# Tuning a minibinder against a Methylobacterium lysozyme inhibitor domain

The target is a C-type lysozyme inhibitor domain-containing protein from Methylobacterium: MVTRLRIVVLAAGLIPATALAQPQRNTVVFACPGGARLSVEFAVGDFTQPAVVHPPSGPAVSLKPQPAADGFRYGDGTRELRGRGNDVTWSDGAAPPLACTSGRR

The starting design is an 80-residue helical minibinder: SENEIELTPETLEIGIFQLLQMMLRGQGEEIEKIVRRLSKKDLEKLIRMFRRRLKEEKDEEQREAAKKVIEMLERELRSR

Co-folded model of the target and the binder:
């Protein structure tokens, strides 16, 4: 008699559903050279919040607002997103910056 | 004061970009909430910046959005 002890996985995911009072986020998608894409999440209503950048490759990164004279700028000392209107420039500090643009409509 | 939004060198251009994005997305109520929290000085600065941008913007949708944001800023300024 072979008794197989099966340990039932305790999927007790007590994840509270806290959907209320979450700040709105706007996501803007930019087309980059070579068919690559970059997307950026902005918090609605608070200009001091970081932007979350999803670069064409590699992990998402949270970047803080930085001083700028022409257009907006987010950065962390190594990586930088600059933009104006529909156009942004993405730099990861290693390669020449990527020039990307959002859809016109 | 604790509800006031201050435009700084770090946030001025971000504010311009985000107000335009909100207008393009039909988020007028969110724009009004922000506009009511701006100082008179910052309202006047944003109007100047949007008018300057409007002179150079060729995209019709972006131009219309900027005009609407200017109207909302001017309306708030007049109400004070």
């Amino acid at each position: 008699m072979v008794t197989r002890l099966r340990i039932v996985v305790l999927a007790a995911g007590l994840i509270p559903a806290t959907a209320l009072a979450q700040p709105q986020r706007n996501t803007v998608v930019f087309a980059c050279p070579g068919g690559a894409r970059l997307s950026v999440e902005f918090a609605v209503g608070d200009f001091t919040q970081p932007a979350v950048v999803h670069p064409p490759s590699g992990p998402a990164v949270s970047l803080k607002p930085q001083p700028a004279a022409d257009g907006f700028r987010y950065g962390d000392g190594t990586r930088e997103l600059r933009g104006r209107g529909n156009d942004v420039t993405w730099s990861d500090g290693a390669a020449p910056p990527l020039a990307c643009t959002s859809g016109r409509r | 004061s604790e509800n006031e939004i201050e435009l700084t060198p770090e946030t001025l251009e971000i504010g311009i970009f985000q107000l335009l994005q909100m207008m393009l997305r039909g988020q007028g109520e969110e724009i009004e909430k922000i506009v009511r929290r701006l100082s008179k000085k910052d309202l006047e600065k944003l109007i100047r910046m949007f008018r300057r941008r409007l002179k150079e913007e060729k995209d019709e949708e972006q131009r219309e959005a900027a005009k609407k944001v200017i109207e909302m800023l001017e309306r708030e300024l007049r109400s004070r």

The site is a set of strands and their adjoining loops. The binder lays its first helix across the target's Val28, Phe42, Phe47, Pro65, Phe72 and Tyr74, with the far end of that helix reaching the target's Asn26 and Thr27. Its second helix lies by the target's Val44 and Gly45.

Every structure and binding outcome here is computed, not measured. Each mutant is made from, and compared with, the best design so far, called the incumbent.

## 1. Glu10, Glu13 and Glu56

Changing the binder's glutamate 10 to lysine, glutamate 13 to isoleucine and glutamate 56 to isoleucine is predicted to impair binding severely. In the starting design, Glu10 lies along target residues Pro65 to Pro67, Glu13 hydrogen-bonds to the target's Gly71 backbone, and Glu56 forms a salt bridge with its Arg84. Isoleucine can make neither polar interaction, but the mutant cannot be placed reliably, so the cause stays open.

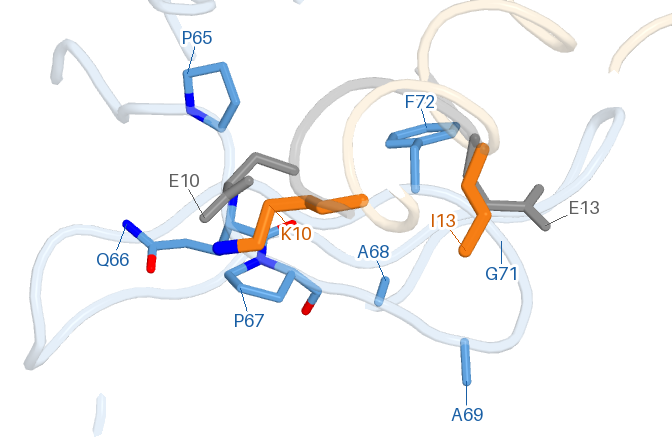
Glutamate 13 to isoleucine and glutamate 10 to lysine, overlaid on the earlier pose near target Pro65, Gln66, Pro67, Gly71 and Phe72, with old side chains gray, new ones orange and target residues blue. Each close-up shows one of several predicted models, with close polar atoms joined by dashes; a bond that most other predictions lack is treated as absent in the text.

## 2. Ile14, Leu19 and Glu61

With isoleucine 14 to leucine, leucine 19 to valine and glutamate 61 to arginine, predicted binding is much weaker. The binder's Ile14 sits against the target's Phe47, Pro65 and Tyr74, Leu19 also meets Phe47, and Glu61 is peripheral. Reshaping the hydrophobic side chains may spoil that fit, though no dependable pose emerges to show it.

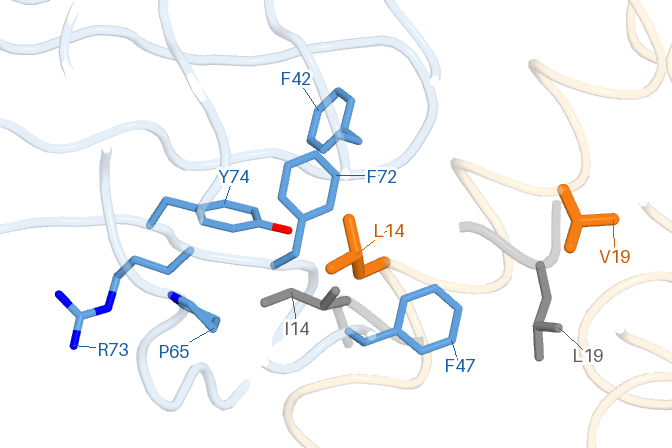
Isoleucine 14 to leucine and leucine 19 to valine, with target Phe42, Phe47, Pro65, Phe72 and Tyr74.

## 3. Gln27 and Glu56

Glutamine 27 to valine with glutamate 56 to lysine gives a large predicted loss. The binder's loop residue 27 gives up its hydrogen bond to the target's Asn26, and residue 56, in the third helix, its salt bridge to Arg84. Neither finds a new partner. Valine has no polar side-chain group and lysine has the same charge as arginine, so either could be responsible.

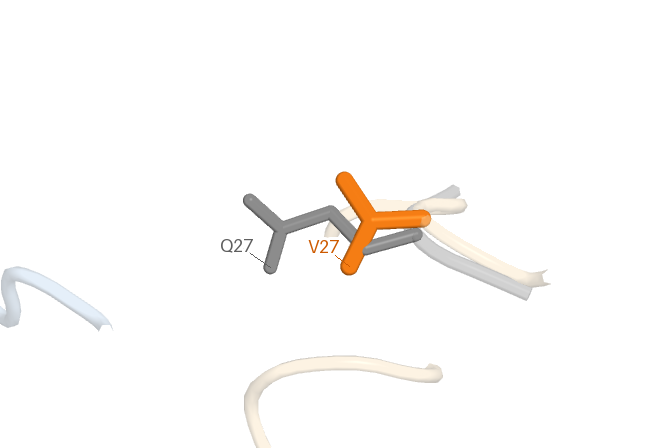
Glutamine 27 to valine, with the old binder overlaid on the new pose and no target residue near enough to draw.

## 4. Gln18, Arg25 and Gln27

Glutamine 18 to leucine, arginine 25 to glutamine and glutamine 27 to lysine are together predicted to strengthen binding. Like the glutamine before it, the binder's Leu18 lies against the target's Phe42 and Phe47, and it also reaches Val44. A nonpolar side chain plausibly suits those neighbors better than an amide.

The binder's Gln25 keeps the hydrogen bond to the target's Thr27 backbone and adds one to Asn26, which Lys27 also bonds to. The credit cannot be divided, and all three replacements carry forward into the new incumbent.

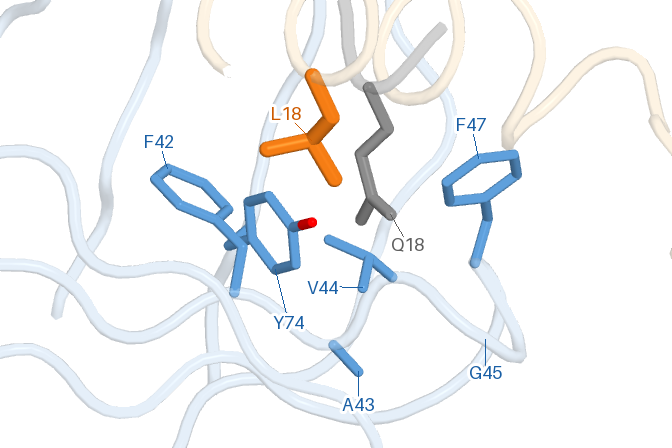
Glutamine 18 to leucine, with target Phe42, Val44 and Phe47.

## 5. Gly15 and Ile34

Next come glycine 15 to valine and isoleucine 34 to leucine, for a predicted gain. The binder's Gly15 only grazes the target's Phe47, whereas valine rests against it. In the second helix, residue 34 moves from the target's Val44 to that same ring, and Arg37 settles against Gly45. Better enclosure of Phe47 is a reasonable explanation, although the binder's Leu7 and Ile14 lose touch with it. This mutant becomes the incumbent.

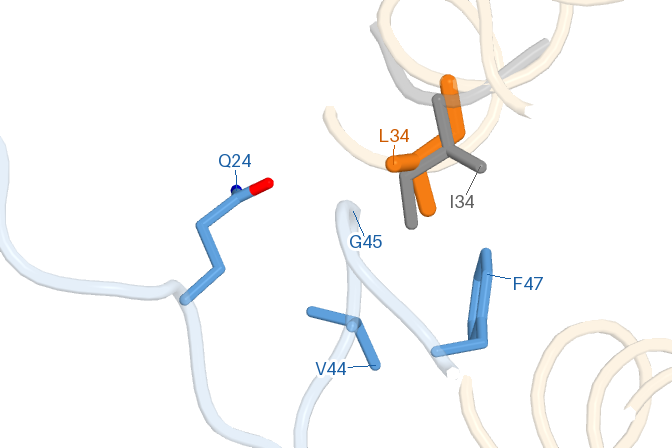
Isoleucine 34 to leucine, with target Val44, Gly45 and Phe47.

## 6. Ile14 and Leu20

Isoleucine 14 to leucine, paired with leucine 20 to tyrosine, is predicted to weaken binding. Binder residue 14 keeps the target's Phe72 and Tyr74 but trades Pro65 for Phe42 and Phe47. Tyr20 merely brushes the target's Asn86, where leucine made no lasting contact. The binder's Glu10, Thr11 and Glu13 also lose contacts, suggesting that the start of the helix seats less well.

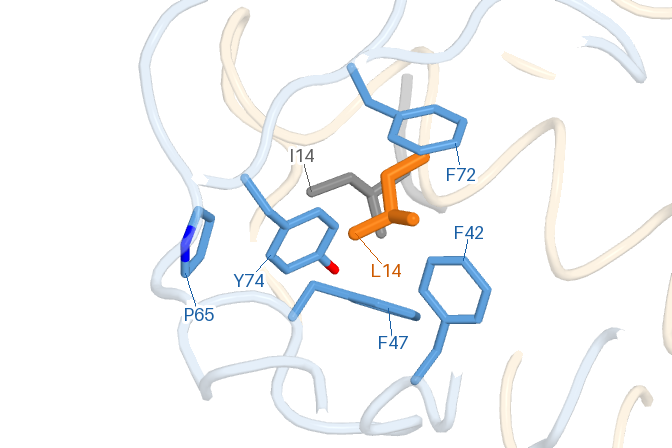
Isoleucine 14 to leucine, among target Phe42, Phe47, Pro65, Phe72 and Tyr74.

## 7. Glu13, Gln62 and Met72

Predicted binding is essentially unchanged by glutamate 13 to aspartate, glutamine 62 to aspartate and methionine 72 to leucine. The binder's shorter Asp13 leaves the target's Phe72 but hydrogen-bonds to the Gly71 backbone. Asp62 turns a glancing contact with the target's Asn86 into a hydrogen bond, and binder residue 72 stays off the interface. Exposed hydrogen bonds compete with water, which may be why these bring no net benefit. The incumbent stays.

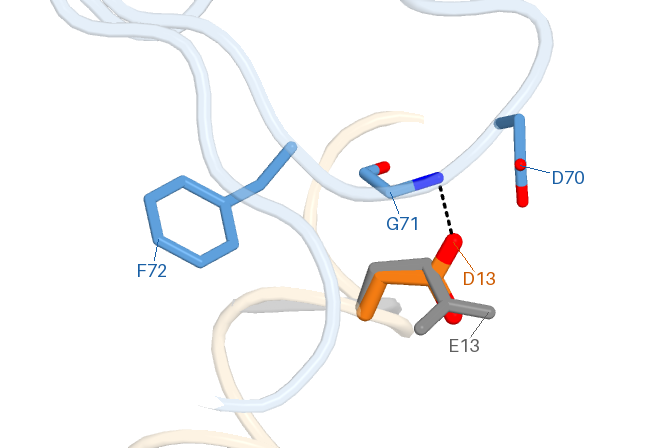
Glutamate 13 to aspartate, beside target Asp70, Gly71 and Phe72.

## 8. Met22, Glu30 and Gln62

This mutant carries methionine 22 to alanine, glutamate 30 to aspartate and glutamine 62 to valine, and is predicted to impair binding greatly. The binder's Met22 rests on the target's Asn26, which alanine cannot reach, and Gln25 loses its hydrogen bond there too. Binder residues 30 and 62 have little contact before or after, making the shortening of residue 22 the likeliest cause.

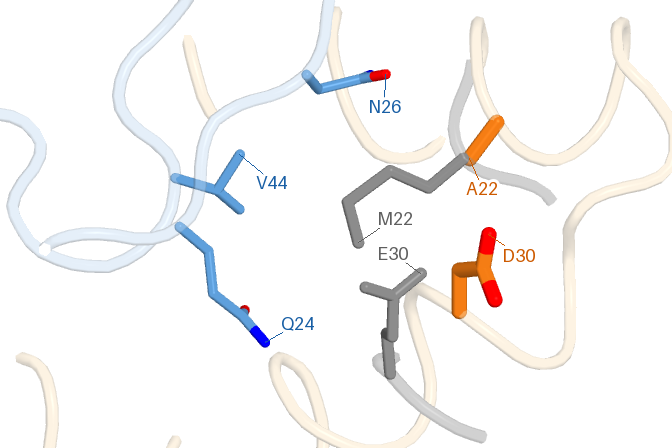
Methionine 22 to alanine and glutamate 30 to aspartate, near target Gln24, Asn26 and Val44.

## 9. Asn3, Ile14 and Leu20

Asparagine 3 to glutamate, combined with isoleucine 14 to leucine and leucine 20 to tyrosine, yields a predicted loss. Binder residue 3 stays clear of the target, and the rest resembles mutant 6. The binder's Leu14 abandons the target's Pro65, and here Tyr74 too, in favor of Phe42 and Phe47. The repeat implicates the shared pair of replacements without separating them.

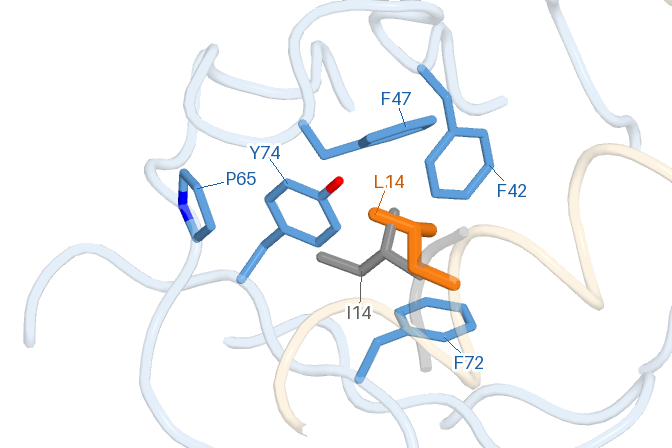
Isoleucine 14 to leucine, with target Phe42, Phe47, Pro65, Phe72 and Tyr74.

## 10. Phe17, Gln25 and Lys27

After phenylalanine 17 to valine, glutamine 25 to lysine and lysine 27 to asparagine, predicted binding is far weaker. The binder's Phe17 spans the target's Val28, Phe30, Phe42 and Phe72. Valine keeps Val28 and picks up Gly85, but misses the aromatic rings. Binder residues 25 and 27 also lose their hydrogen bonds to the target, and the pose shifts. Both the lost ring and the lost bonds could contribute.

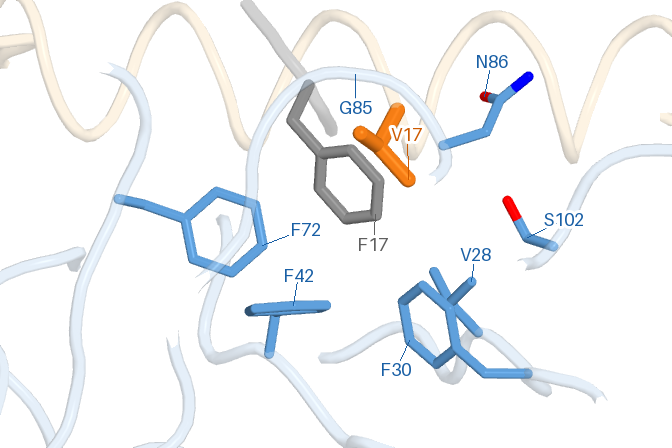
Phenylalanine 17 to valine, with target Val28, Phe30, Phe42, Phe72 and Gly85.

## 11. Gln21 and Arg37

Glutamine 21 to tyrosine and arginine 37 to glutamine are predicted to weaken binding sharply. The binder's Tyr21 still touches the target's Val28, but lacks glutamine's hydrogen bonds to Asn86 and Ser102. In the incumbent, Arg37 hydrogen-bonds to the target's Gly45 backbone, which the shorter glutamine does not reach. Polar attachments thus go on both helices, and either loss might matter.

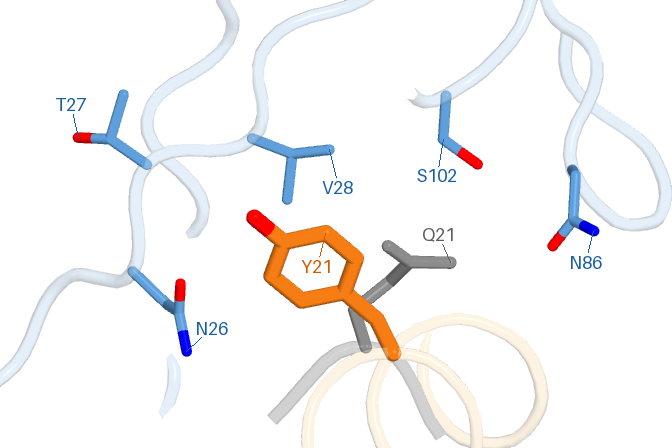
Glutamine 21 to tyrosine, with target Val28, Asn86 and Ser102.

## 12. Thr11 and Glu13

Threonine 11 to asparagine with glutamate 13 to aspartate leaves predicted binding about level. The binder's Asn11 only skims the target's Phe47, where threonine lay against Phe47 and Thr48. Asp13 again bonds to the target's Gly71 backbone, though close to the like-charged Asp70. These positions appear to tolerate modest polar replacements, but neither change is carried forward.

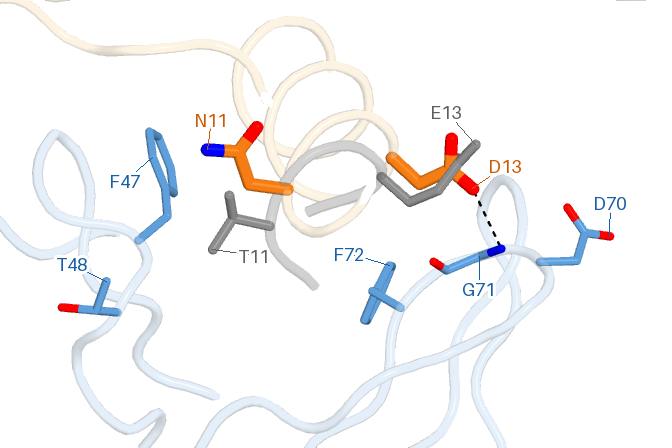
Glutamate 13 to aspartate and threonine 11 to asparagine, with target Phe47, Thr48, Asp70, Gly71 and Phe72.

## 13. Thr11, Leu18 and Gln62

Together, threonine 11 to asparagine, leucine 18 to isoleucine and glutamine 62 to arginine are predicted to impair binding. The binder's Ile18 keeps the target's Phe42 and Phe47, and Arg62 now leans on Asn86. Asn11 loses the target's Thr48 and Ile14 loses Pro65, but both also happen in mutant 12 with no net predicted cost. The contacts do not explain this result.

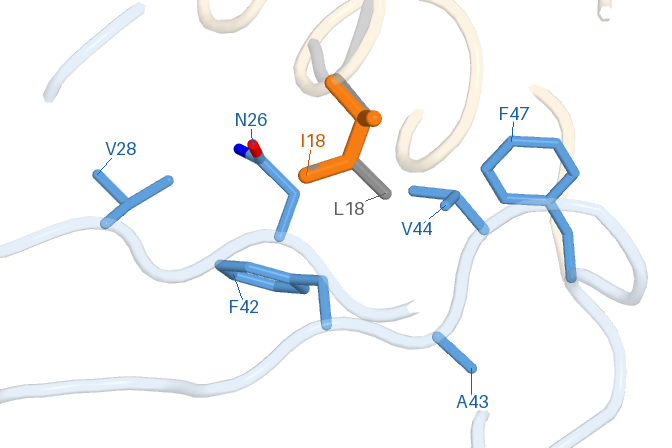
Leucine 18 to isoleucine, with target Phe42, Val44 and Phe47.

## 14. Leu18 and Asp59

A large predicted loss follows leucine 18 to phenylalanine and aspartate 59 to asparagine. Binder residue 59 is off the interface in both forms. Phe18 extends beyond the target's Phe42 and Phe47 to Val44 and Asn26, but the pose shifts. The binder's Phe17 leaves the target's Val28, and Gln25 loses its bonds to Asn26 and Thr27. The ring is probably too bulky to let its neighbors stay in place.

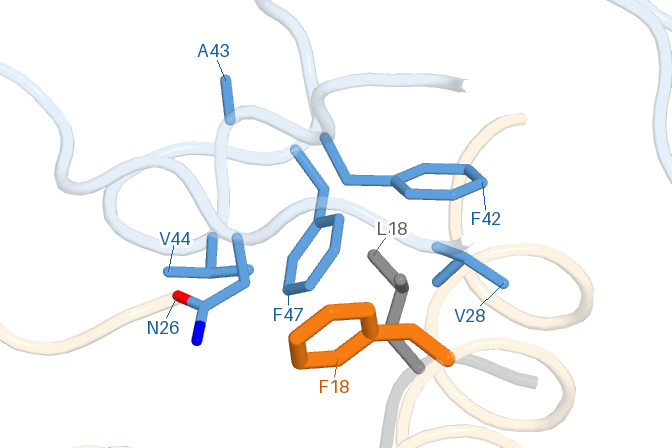
Leucine 18 to phenylalanine, with target Asn26, Phe42, Val44 and Phe47.

## 15. Met22 and Gln25

Methionine 22 to threonine plus glutamine 25 to leucine makes predicted binding much weaker. The binder's Thr22 hydrogen-bonds to the target's Asn26, which methionine simply rested on, but Leu25 cannot replace glutamine's bonds to Asn26 and the Thr27 backbone. The binder moves, and its Phe17 slips off the target's Val28 and Phe30. Polar contacts at this end may help position the whole helix.

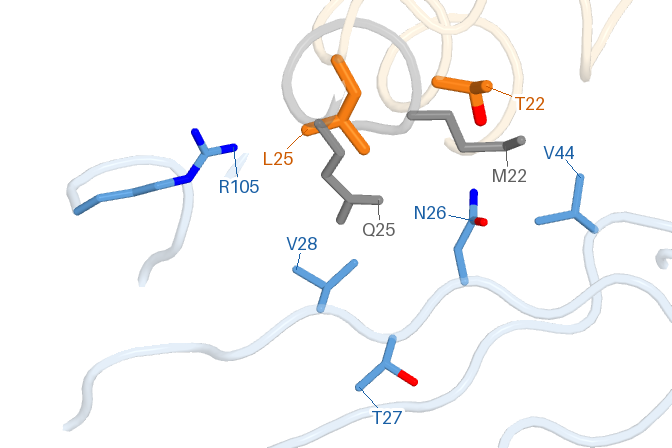
Glutamine 25 to leucine and methionine 22 to threonine, near target Asn26, Thr27 and Val28.

## 16. Ile5, Ile14 and Arg37

Isoleucine 5 to leucine, isoleucine 14 to phenylalanine and arginine 37 to histidine bring a heavy predicted loss. In the binder's opening loop, Ile5 rests on the target's Gly45 and Phe47, while leucine hardly reaches Gly45. His37 loses the bond to that glycine's backbone. The binder's Phe14, like leucine earlier, trades the target's Pro65 for Phe42 and Phe47, and the pose shifts. Any of these could be costly.

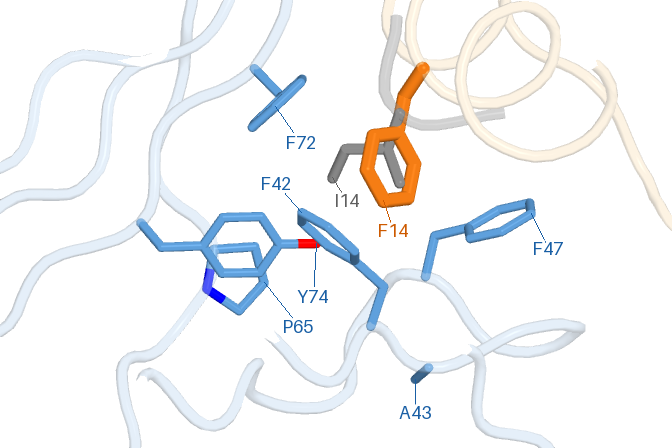
Isoleucine 14 to phenylalanine, among target Phe42, Phe47, Pro65, Phe72 and Tyr74.

## 17. Leu18 and Arg37

Leucine 18 to tyrosine with arginine 37 to glutamine is predicted to impair binding severely. The binder's Tyr18 reaches the target's Val44 and hydrogen-bonds to Asn26, yet the pose shifts and Phe17 leaves Val28, as in mutant 14. Gln37 again misses the target's Gly45. Crowding at position 18 and the missing arginine are both plausible causes.

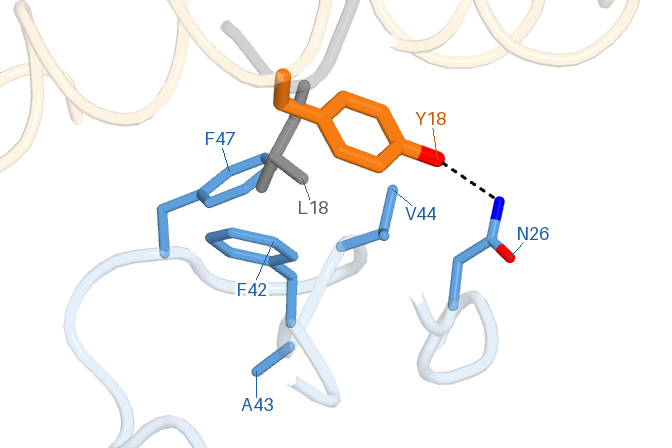
Leucine 18 to tyrosine, with target Asn26, Phe42, Val44 and Phe47.

## The resulting design

The best design is mutant 5, which differs from the start by Val15, Leu18, Gln25, Lys27 and Leu34. Its predicted binding is stronger than the starting design's, and its interface is modelled with confidence.

Its sequence is: SENEIELTPETLEIVIFLLLQMMLQGKGEEIEKLVRRLSKKDLEKLIRMFRRRLKEEKDEEQREAAKKVIEMLERELRSR

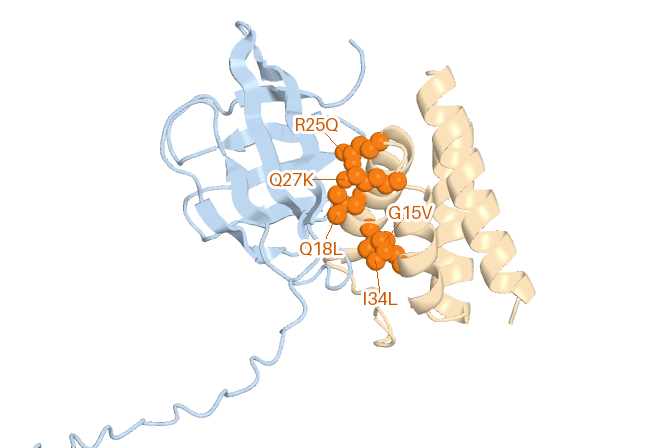
The whole final complex, target pale blue and binder pale orange, with side chains that differ from the start as orange spheres.

## What this target wants from a binder

The predictions favor a helix with closely fitted nonpolar side chains and polar attachments alongside. Every mutant combines replacements, so preferences at single positions are inferences.

At the center, they favor isoleucine at binder position 14 against the target's Pro65, Phe72 and Tyr74, and phenylalanine at 17 across Val28, Phe30, Phe42 and Phe72. Leucine suits position 18, against the target's Phe42 and Phe47, while the binder's Val15 and Leu34 help enclose Phe47.

Around that core, the predictions favor binder side chains with both reach and hydrogen-bonding groups: Gln21 for the target's Asn86 and Ser102, Gln25 for Asn26 and the Thr27 backbone, Lys27 for Asn26, and Arg37 for the Gly45 backbone. They also favor a long side chain such as methionine at binder position 22, beside the target's Asn26. Positions 11 and 13 appear more forgiving of modest polar changes.

The predictions weigh against aromatic rings at binder positions 14 and 18, leucine at 14, shorter side chains at 17, 22 and 37, and nonpolar ones at 25 and 27. They favor a residue that lets its neighbors stay seated over one that simply touches more of the target.